The target was a peptidase C39-like domain-containing protein from Actinomycetes, possibly represented here by a single domain. Its binding site combined a hydrophobic patch, glycine-rich loops and several basic side chains.

Target sequence: MACLQSLLHGWTDIRLPMRELLSLALERGCYVVEPQGKVRGLIYRPFMAWVSSHFGFACQLVENTPIQESARAVRPGQALIASVSPEIRDPGTREPRRGGHLVLVHEAHGGTVRFHNPSGYSHNADSASLPMHVFERFHAGRGILVSAPP

The starting design was a 67-residue minibinder: MDKYFDYMEEFYDKYPDGPLDEFKKFLEENGYSKEEKMNLFILYQIMEFDEKSPESDDKYNEFMKFI

Backbone model:
């Protein structure tokens, strides 16, 4: 949800607090609470459908694609919500896992990606910058390419 | 659910990075009931566990032993 809030702040005048975004996401099935209290999500398909219908963003699912390829689509009005390991906060991590956390790649050029790494409640996470080959070590190869409405 | 969103805002004001150990400490410091802790943990999972992973499964199991 923090990635979506950042996009709303950058691309629109819509200012929804995190509690409203989370309530909408739960209503639309982007997260499912199982009987034992375990949460399943983010579920990409309901999220893409909701974001497209409610905010007018175009969404494209990205699978099995290295960051160097996906980053070619990143430009003004187009950003990548990318699945990376939370271990990406320590880029020197040996044998990092891939995926489990979502970051917002908002700029990519010169073999470098710039991304917001939100934690919890805040869309105002510091922007990070990594060489694509370093980023790829943590990257699951999946995400959502999001485009602002025309 | 509104009160649980208020409690989560208080948590992140105090611990912006949201580590599980600090979340458990926060829950005990405030004396929440078992039911309240479970509702707060549901929100915690949504805010911290962006995707299913071995790490998120481990943290879920860790919390369930704590509660």
């Amino acid at each position: 949800m923090a990635c979506l809030q950042s996009l709303l702040h950058g691309w629109t005048d819509i200012r929804l607090p995190m509690r409203e975004l989370l309530s909408l996401a739960l209503e639309r099935g982007c997260y499912v609470v199982e009987p034992q209290g375990k949460v399943r999500g983010l579920i990409y398909r309901p999220f893409m459908a909701w974001v497209s219908s409610h905010f007018g963003f175009a969404c494209q699912l990205v699978e099995n694609t290295p960051i160097q390829e996906s980053a070619r689509a990143v430009r003004p009005g187009q950003a990548l919500i990318a699945s990376v390991s939370p271990e990406i906060r320590d880029p020197g991590t040996r044998e990092p896992r891939r995926g489990g956390h979502l970051v917002l790649v908002h700029e990519a050029h010169g073999g470098t990606v710039r991304f917001h790494n939100p934690s919890g409640y805040s869309h105002n996470a510091d922007s990070a910058s990594l060489p694509m080959h370093v980023f790829e070590r943590f990257h699951a190869g999946r995400g959502i390419l999001v485009s602002a409405p025309p | 659910m509104d009160k649980y969103f208020d409690y989560m805002e208080e948590f992140y004001d105090k611990y912006p990075d949201g580590p599980l150990d600090e979340f458990k400490k926060f829950l005990e410091e405030n004396g929440y009931s078992k039911e309240e802790k479970m509702n707060l943990f549901i929100l915690y999972q949504i805010m911290e566990f962006d995707e299913k992973s071995p790490e998120s499964d481990d943290k879920y199991n860790e919390f369930m032993k704590f509660i």

The binder's first helix lay against target Arg19, Leu22 and Tyr121, and its third helix covered Leu26, Tyr31, Val33 and Val39. The following loop reached toward target Gly100 and Arg142, while the fourth helix met Lys38. All structures and effects described here were computed, with predicted complexes judged at their interface, and none was measured. Each round mutated the working design, the best found up to that point.

Round 1 combined M47E and Y60F, and predicted binding was essentially unchanged. In the third helix, Glu47 exchanged methionine's contact with target Leu22 for hydrogen bonds to Ser119 and Gly120. In the fourth, Phe60 lost tyrosine's hydrogen bond to target Gln36 but lay against Gln36, Gly37 and Lys38. Gains and losses may have cancelled, and neither mutation was kept.

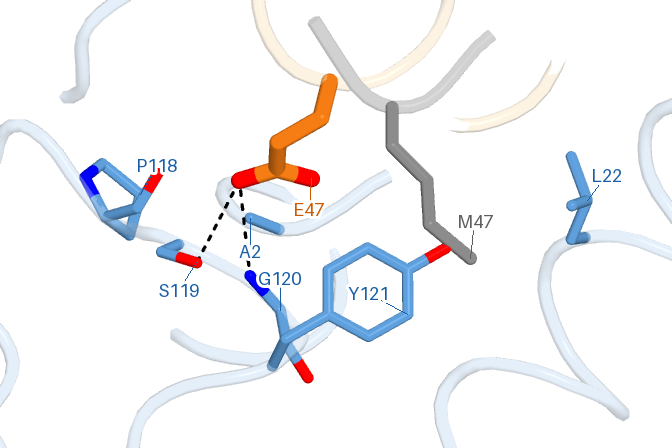
M47E near target Leu22, Ser119, Gly120 and Tyr121, with the old side chain gray, the new one orange and target residues blue. Throughout, dashed lines are the polar contacts of just the one model drawn; the text counts only contacts that most of the models share.

F49V and E55Q, in round 2, had no clear effect on predicted binding. Loop position 49 only grazed the target with either side chain. In the fourth helix, Gln55 settled against target Arg97 and hydrogen-bonded to the Gly99 backbone, but these contacts brought no net benefit, and the starting design stood.

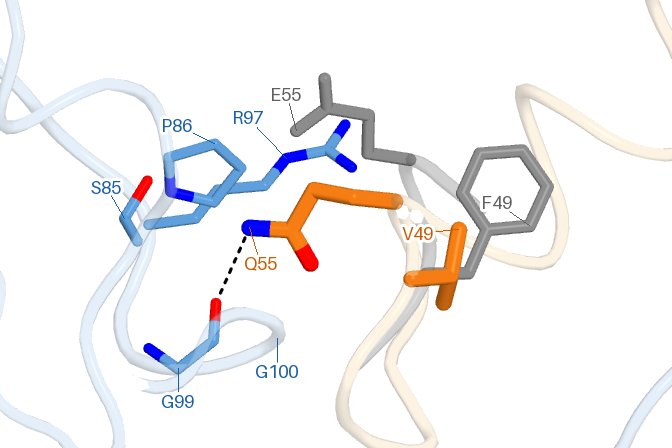
E55Q and F49V with target Pro86, Arg97, Gly99 and Gly100.

Round 3 introduced I46M, which was predicted to boost binding. Like isoleucine, Met46 rested on target Leu26, Tyr31 and Val39, and it added a hydrogen bond to Tyr31 through its backbone. The flexible, unbranched side chain probably let the third helix seat better on this patch. The mutant became the working design.

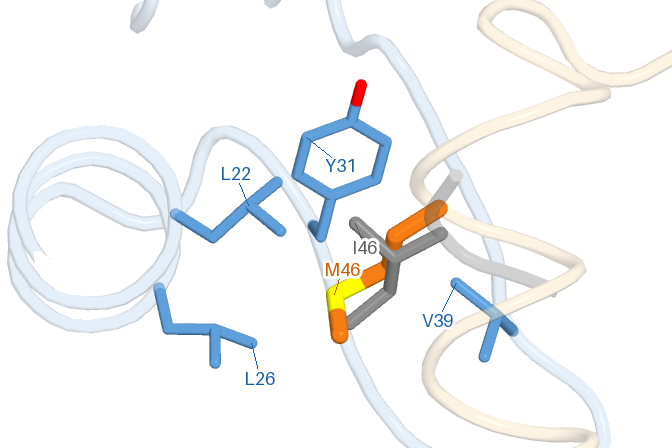
I46M among target Leu22, Leu26, Tyr31 and Val39.

In round 4, I42F with S53R reduced predicted binding. Phe42, in the third helix, retained target Val33 and Val39 but lost Gly37, and binder Met46 slipped off Val39. Arg53, in the loop, gained contact with target Gly100. The ring may have crowded the patch, though the arginine could also have contributed. Both were discarded.

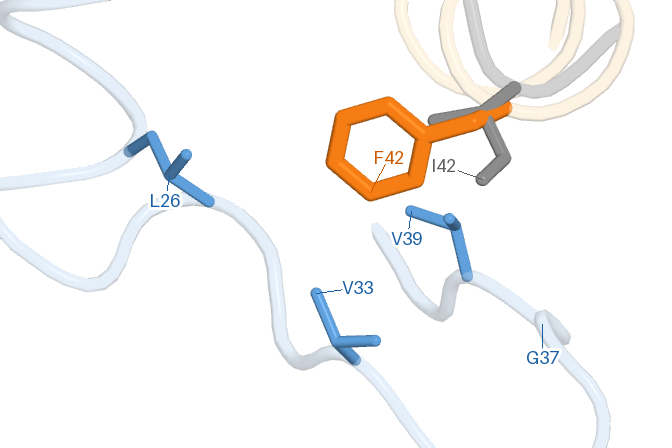
I42F beside target Val33, Gly37 and Val39.

The round 5 pair, M46F and D57A, was expected to reduce affinity. Phe46 touched more of the hydrophobic patch but lacked the backbone hydrogen bond to target Tyr31, and binder Ile42 lost Val39. Ala57, in the fourth helix, gave up the salt bridge to target Lys38. Either could explain the decline, and neither was retained.

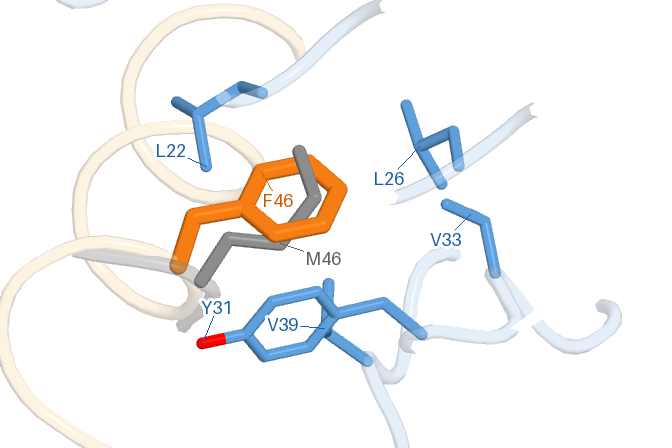
M46F with target Leu22, Leu26, Tyr31, Val33 and Val39.

With Y12F and P16A in round 6, predicted binding stayed about level. Phe12, in the first helix, covered target Ser119, Gly120 and Tyr121 as tyrosine had, suggesting that the hydroxyl was dispensable. Ala16, in the next loop, preserved proline's backbone hydrogen bond to Ser119. The working design remained as before.

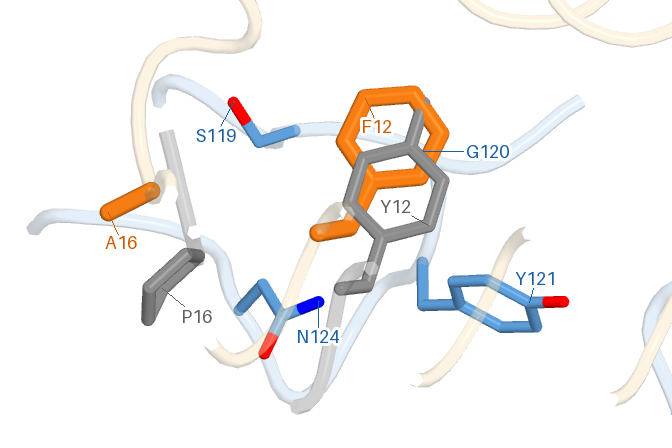
Y12F and P16A beside target Ser119, Gly120 and Tyr121.

Round 7 paired F5A with E55K and was predicted to diminish binding. Shortening Phe5 in the first helix removed its hydrophobic contact with target Leu22. Lys55 relieved the like-charge pairing with target Glu87 but lost close contact with Pro86 and put a positive charge near Arg97, whose salt bridge to binder Asp58 disappeared. The pair was dropped.

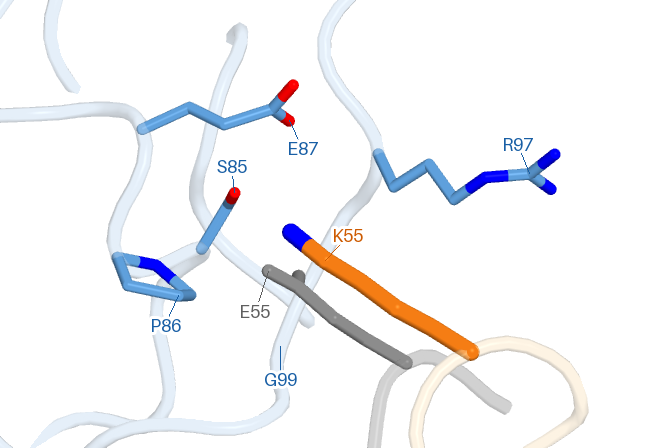
E55K near target Pro86, Glu87 and Arg97.

The round 8 variant, carrying E51D and E55I, was predicted to bind more weakly. In the loop, Glu51 had hydrogen-bonded to target Tyr44 and Ser83 and formed a salt bridge with Arg142. The shorter Asp51 paired with Arg40 instead, while Ile55 left Pro86. Binder Glu48 also lost its hydrogen bonds to target Ser119 and Gly120. This rearrangement seemed costly, and it was not adopted.

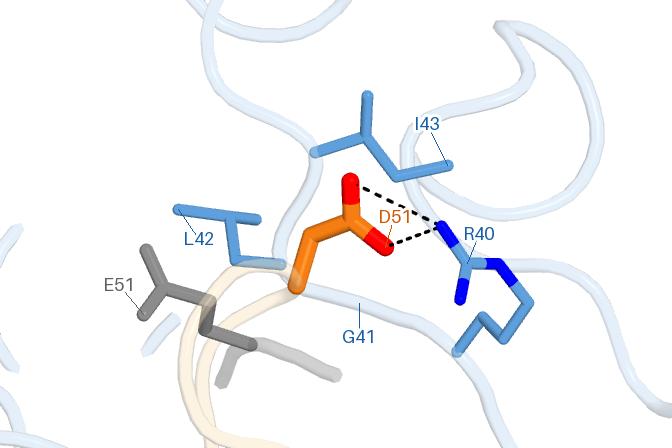
E51D with target Arg40, Gly41, Leu42 and Ile43, the old binder laid onto the new pose.

Round 9 brought E51S and E55V, and predicted binding improved. Ser51 lay against target Arg40 and hydrogen-bonded to Gly41, while binder Asp50 took over the bonds to Tyr44 and Ser83. Val55 rested on target Pro86 and Arg97, with no charge to oppose Glu87. The small serine plausibly made room for Asp50, although the mutations were not tested separately. Both entered the working design.

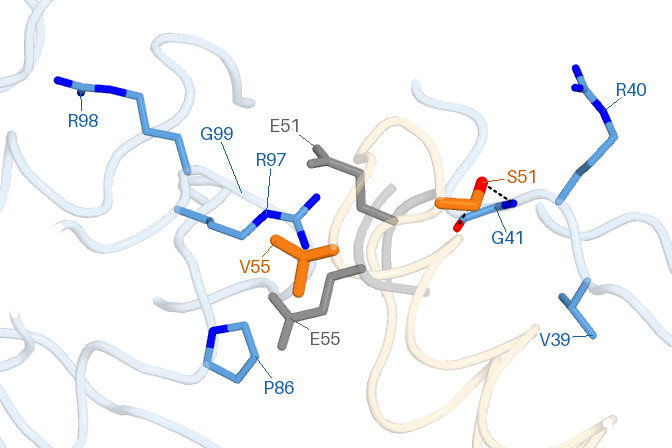
E51S and E55V with target Arg40, Gly41, Pro86 and Arg97.

In round 10, I42N and V55Q were expected to reduce affinity sharply. Polar Asn42 kept only target Val39, losing Val33 and Gly37. Gln55 traded target Pro86 for hydrogen bonds to Ser85 and Gly99. Because glutamine had been tolerated there in round 2, the lost hydrophobic contact at position 42 was the likelier cause. Both were rejected.

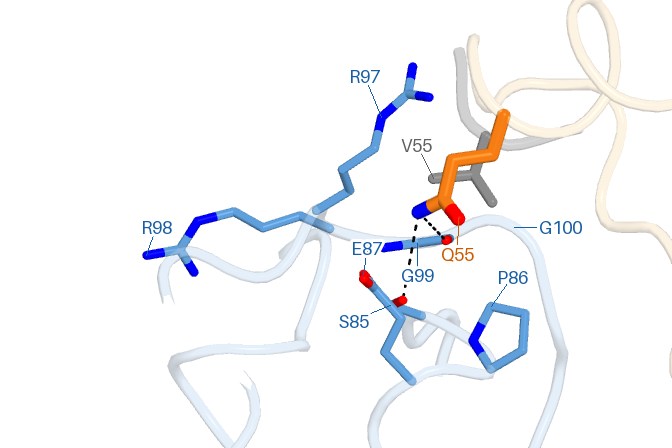
V55Q near target Ser85, Pro86, Arg97 and Gly99.

K52I and M64L followed in round 11, lowering predicted binding. Ile52, in the loop, kept the backbone hydrogen bond to target Arg142 and added contact with it, while Leu64, in the fourth helix, lost only a glancing touch on Gln36. These contacts did not explain the decline, and the pair was set aside.

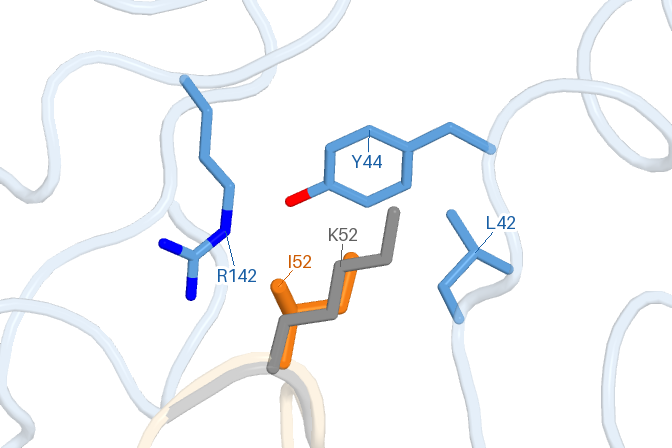
K52I with target Leu42, Tyr44 and Arg142.

Round 12 tested D2N with M47E, which were predicted to diminish binding. Asn2, in the first helix, lost aspartate's salt bridge to target Arg19, although binder Glu9 formed one. Glu47 left target Tyr121 and sat against Leu22 without the hydrogen bonds it had made in round 1. An uncompensated charge there may have been costly. Neither was kept.

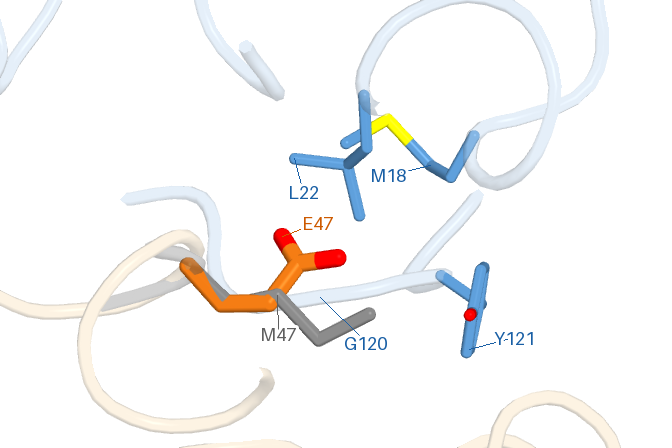
M47E with target Met18, Leu22, Gly120 and Tyr121.

E48F, alone in round 13, greatly reduced predicted binding. At the end of the third helix, Glu48 had hydrogen-bonded to target Ser119 and Gly120 and, through its backbone, to His101. Phe48 made none of these bonds, and binder Tyr12 and Pro16 also lost their hold on Ser119. The glutamate evidently helped to anchor this region, and it stayed.

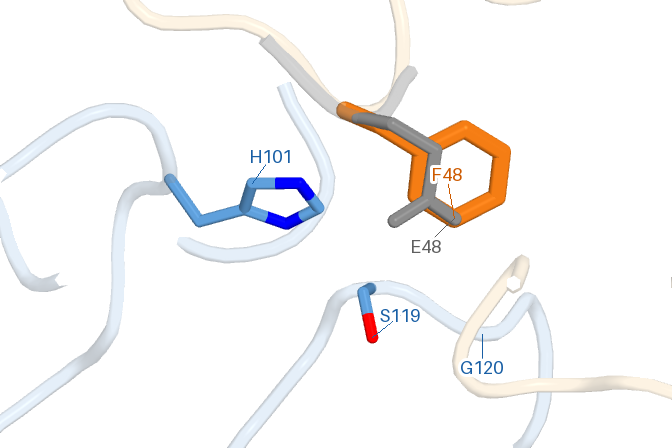
E48F beside target His101, Ser119 and Gly120.

Round 14 joined Y12R to E48L, and the variant was predicted to bind far more weakly. Arg12 merely brushed the target's Ser119–Tyr121 loop, which the tyrosine ring had covered, and Leu48 made no lasting contact. The result was consistent with a need for hydrogen bonding at position 48, though losing the ring may have added to it. Both were discarded.

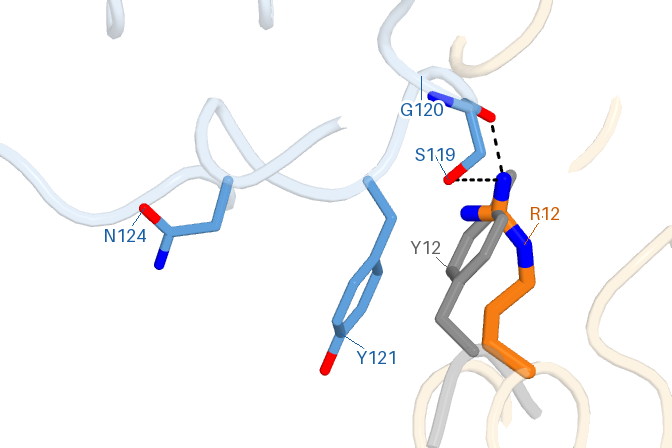
Y12R near target Ser119, Gly120 and Tyr121.

M47L and K52G, in round 15, were expected to enhance affinity. Leu47 kept target Leu22 and Gly120 and exchanged Tyr121 for Met18, giving it nonpolar partners suited to leucine. Gly52 lost the backbone hydrogen bond to target Arg142, but binder Ser51 supplied one. Glycine may have eased the loop's turn or removed an unwelcome positive charge. Their contributions could not be separated, and both were carried forward.

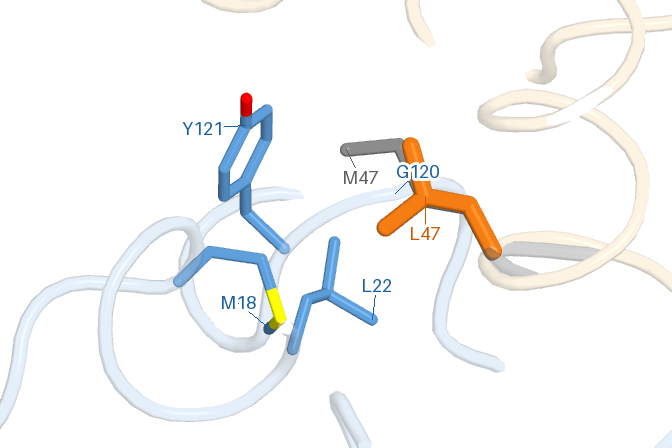
M47L with target Met18, Leu22, Gly120 and Tyr121.

In round 16, P16Q and S51Y strongly diminished predicted binding. The binder shifted on the target. Gln16 lost the backbone hydrogen bond to target Ser119 and met Tyr121, while Tyr51 abandoned Arg40, Gly41 and Arg142 for Ser119 and Gly120. The ring was probably too bulky for serine's place, and the pair was rejected.

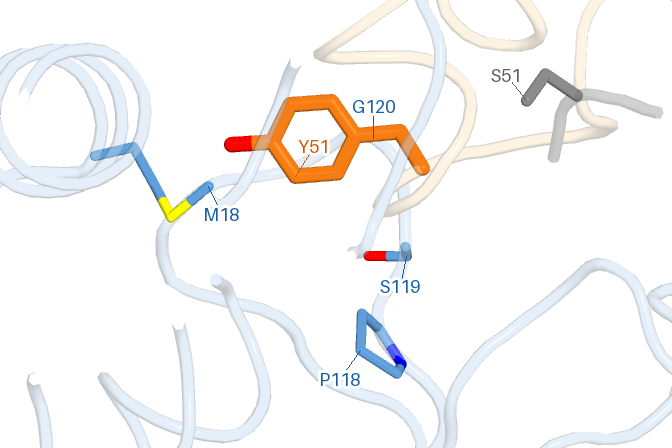
S51Y near target Met18, Ser119 and Gly120, the old binder laid onto the new pose.

I42Y was the sole mutation in round 17, and predicted binding fell. Tyr42 touched target Val33 and Gly37 but lost Val39, as did binder Met46. As with phenylalanine, a ring appeared to disturb the neighboring methionine, so isoleucine remained.

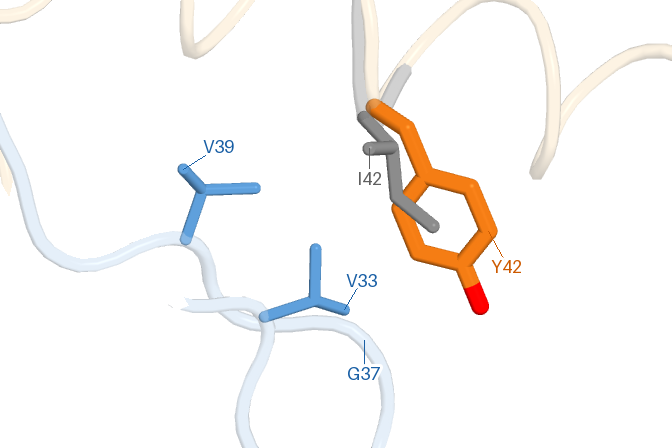
I42Y beside target Val33, Gly37 and Val39.

Round 18 introduced D17Y, leaving predicted binding about the same. Asp17, in the loop after the first helix, had formed a salt bridge with target Arg89 but also lay near Asp126. Tyr17 rested on both and kept the backbone hydrogen bond to Ser119. Removing an attraction and a repulsion together may have balanced out, and the mutation was not kept.

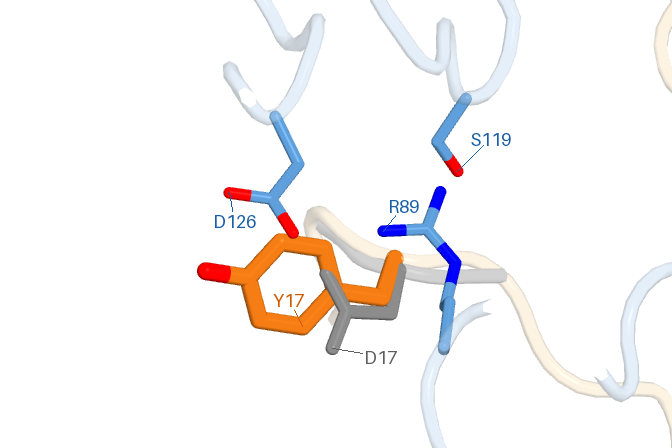
D17Y with target Arg89, Ser119 and Asp126.

The best design overall was that of round 15, carrying I46M, M47L, E51S, K52G and E55V. Its interface was modelled with confidence, and it was predicted to bind far more tightly than the starting design.

Final sequence: MDKYFDYMEEFYDKYPDGPLDEFKKFLEENGYSKEEKMNLFILYQMLEFDSGSPVSDDKYNEFMKFI

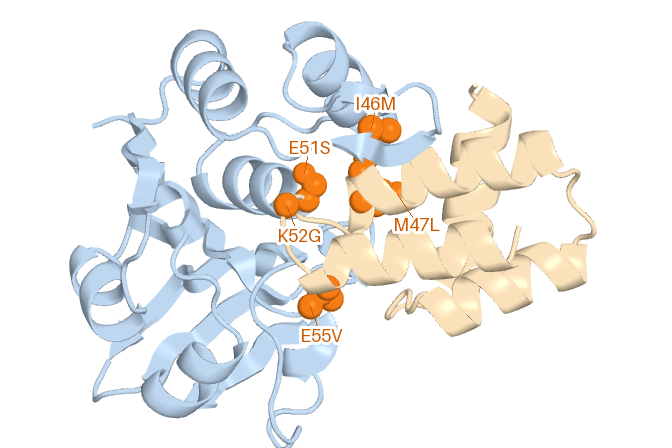
The final complex, with the target pale blue, the binder pale orange and side chains differing from the start as orange spheres.

The predictions favored aliphatic side chains on the binder's third helix: isoleucine at 42 against target Val33 and Val39, methionine at 46 against Leu26 and Tyr31, and leucine at 47 against Met18 and Leu22. Glu48 was the clearest polar requirement, bonding to the target around His101 and Gly120. In the next loop, small residues at 51 and 52 accompanied an Asp50 that engaged target Tyr44, Ser83 and Arg142, while Val55 covered Pro86.

The favored design also kept rings at binder positions 5 and 12, and acidic residues facing target Arg19, Lys38 and Arg97, although none of these was tested alone. The predictions argued most directly against an aromatic ring at 42 and a hydrophobic replacement for Glu48. On the evidence of paired mutations, they also disfavored asparagine at 42, phenylalanine at 46 and tyrosine at 51.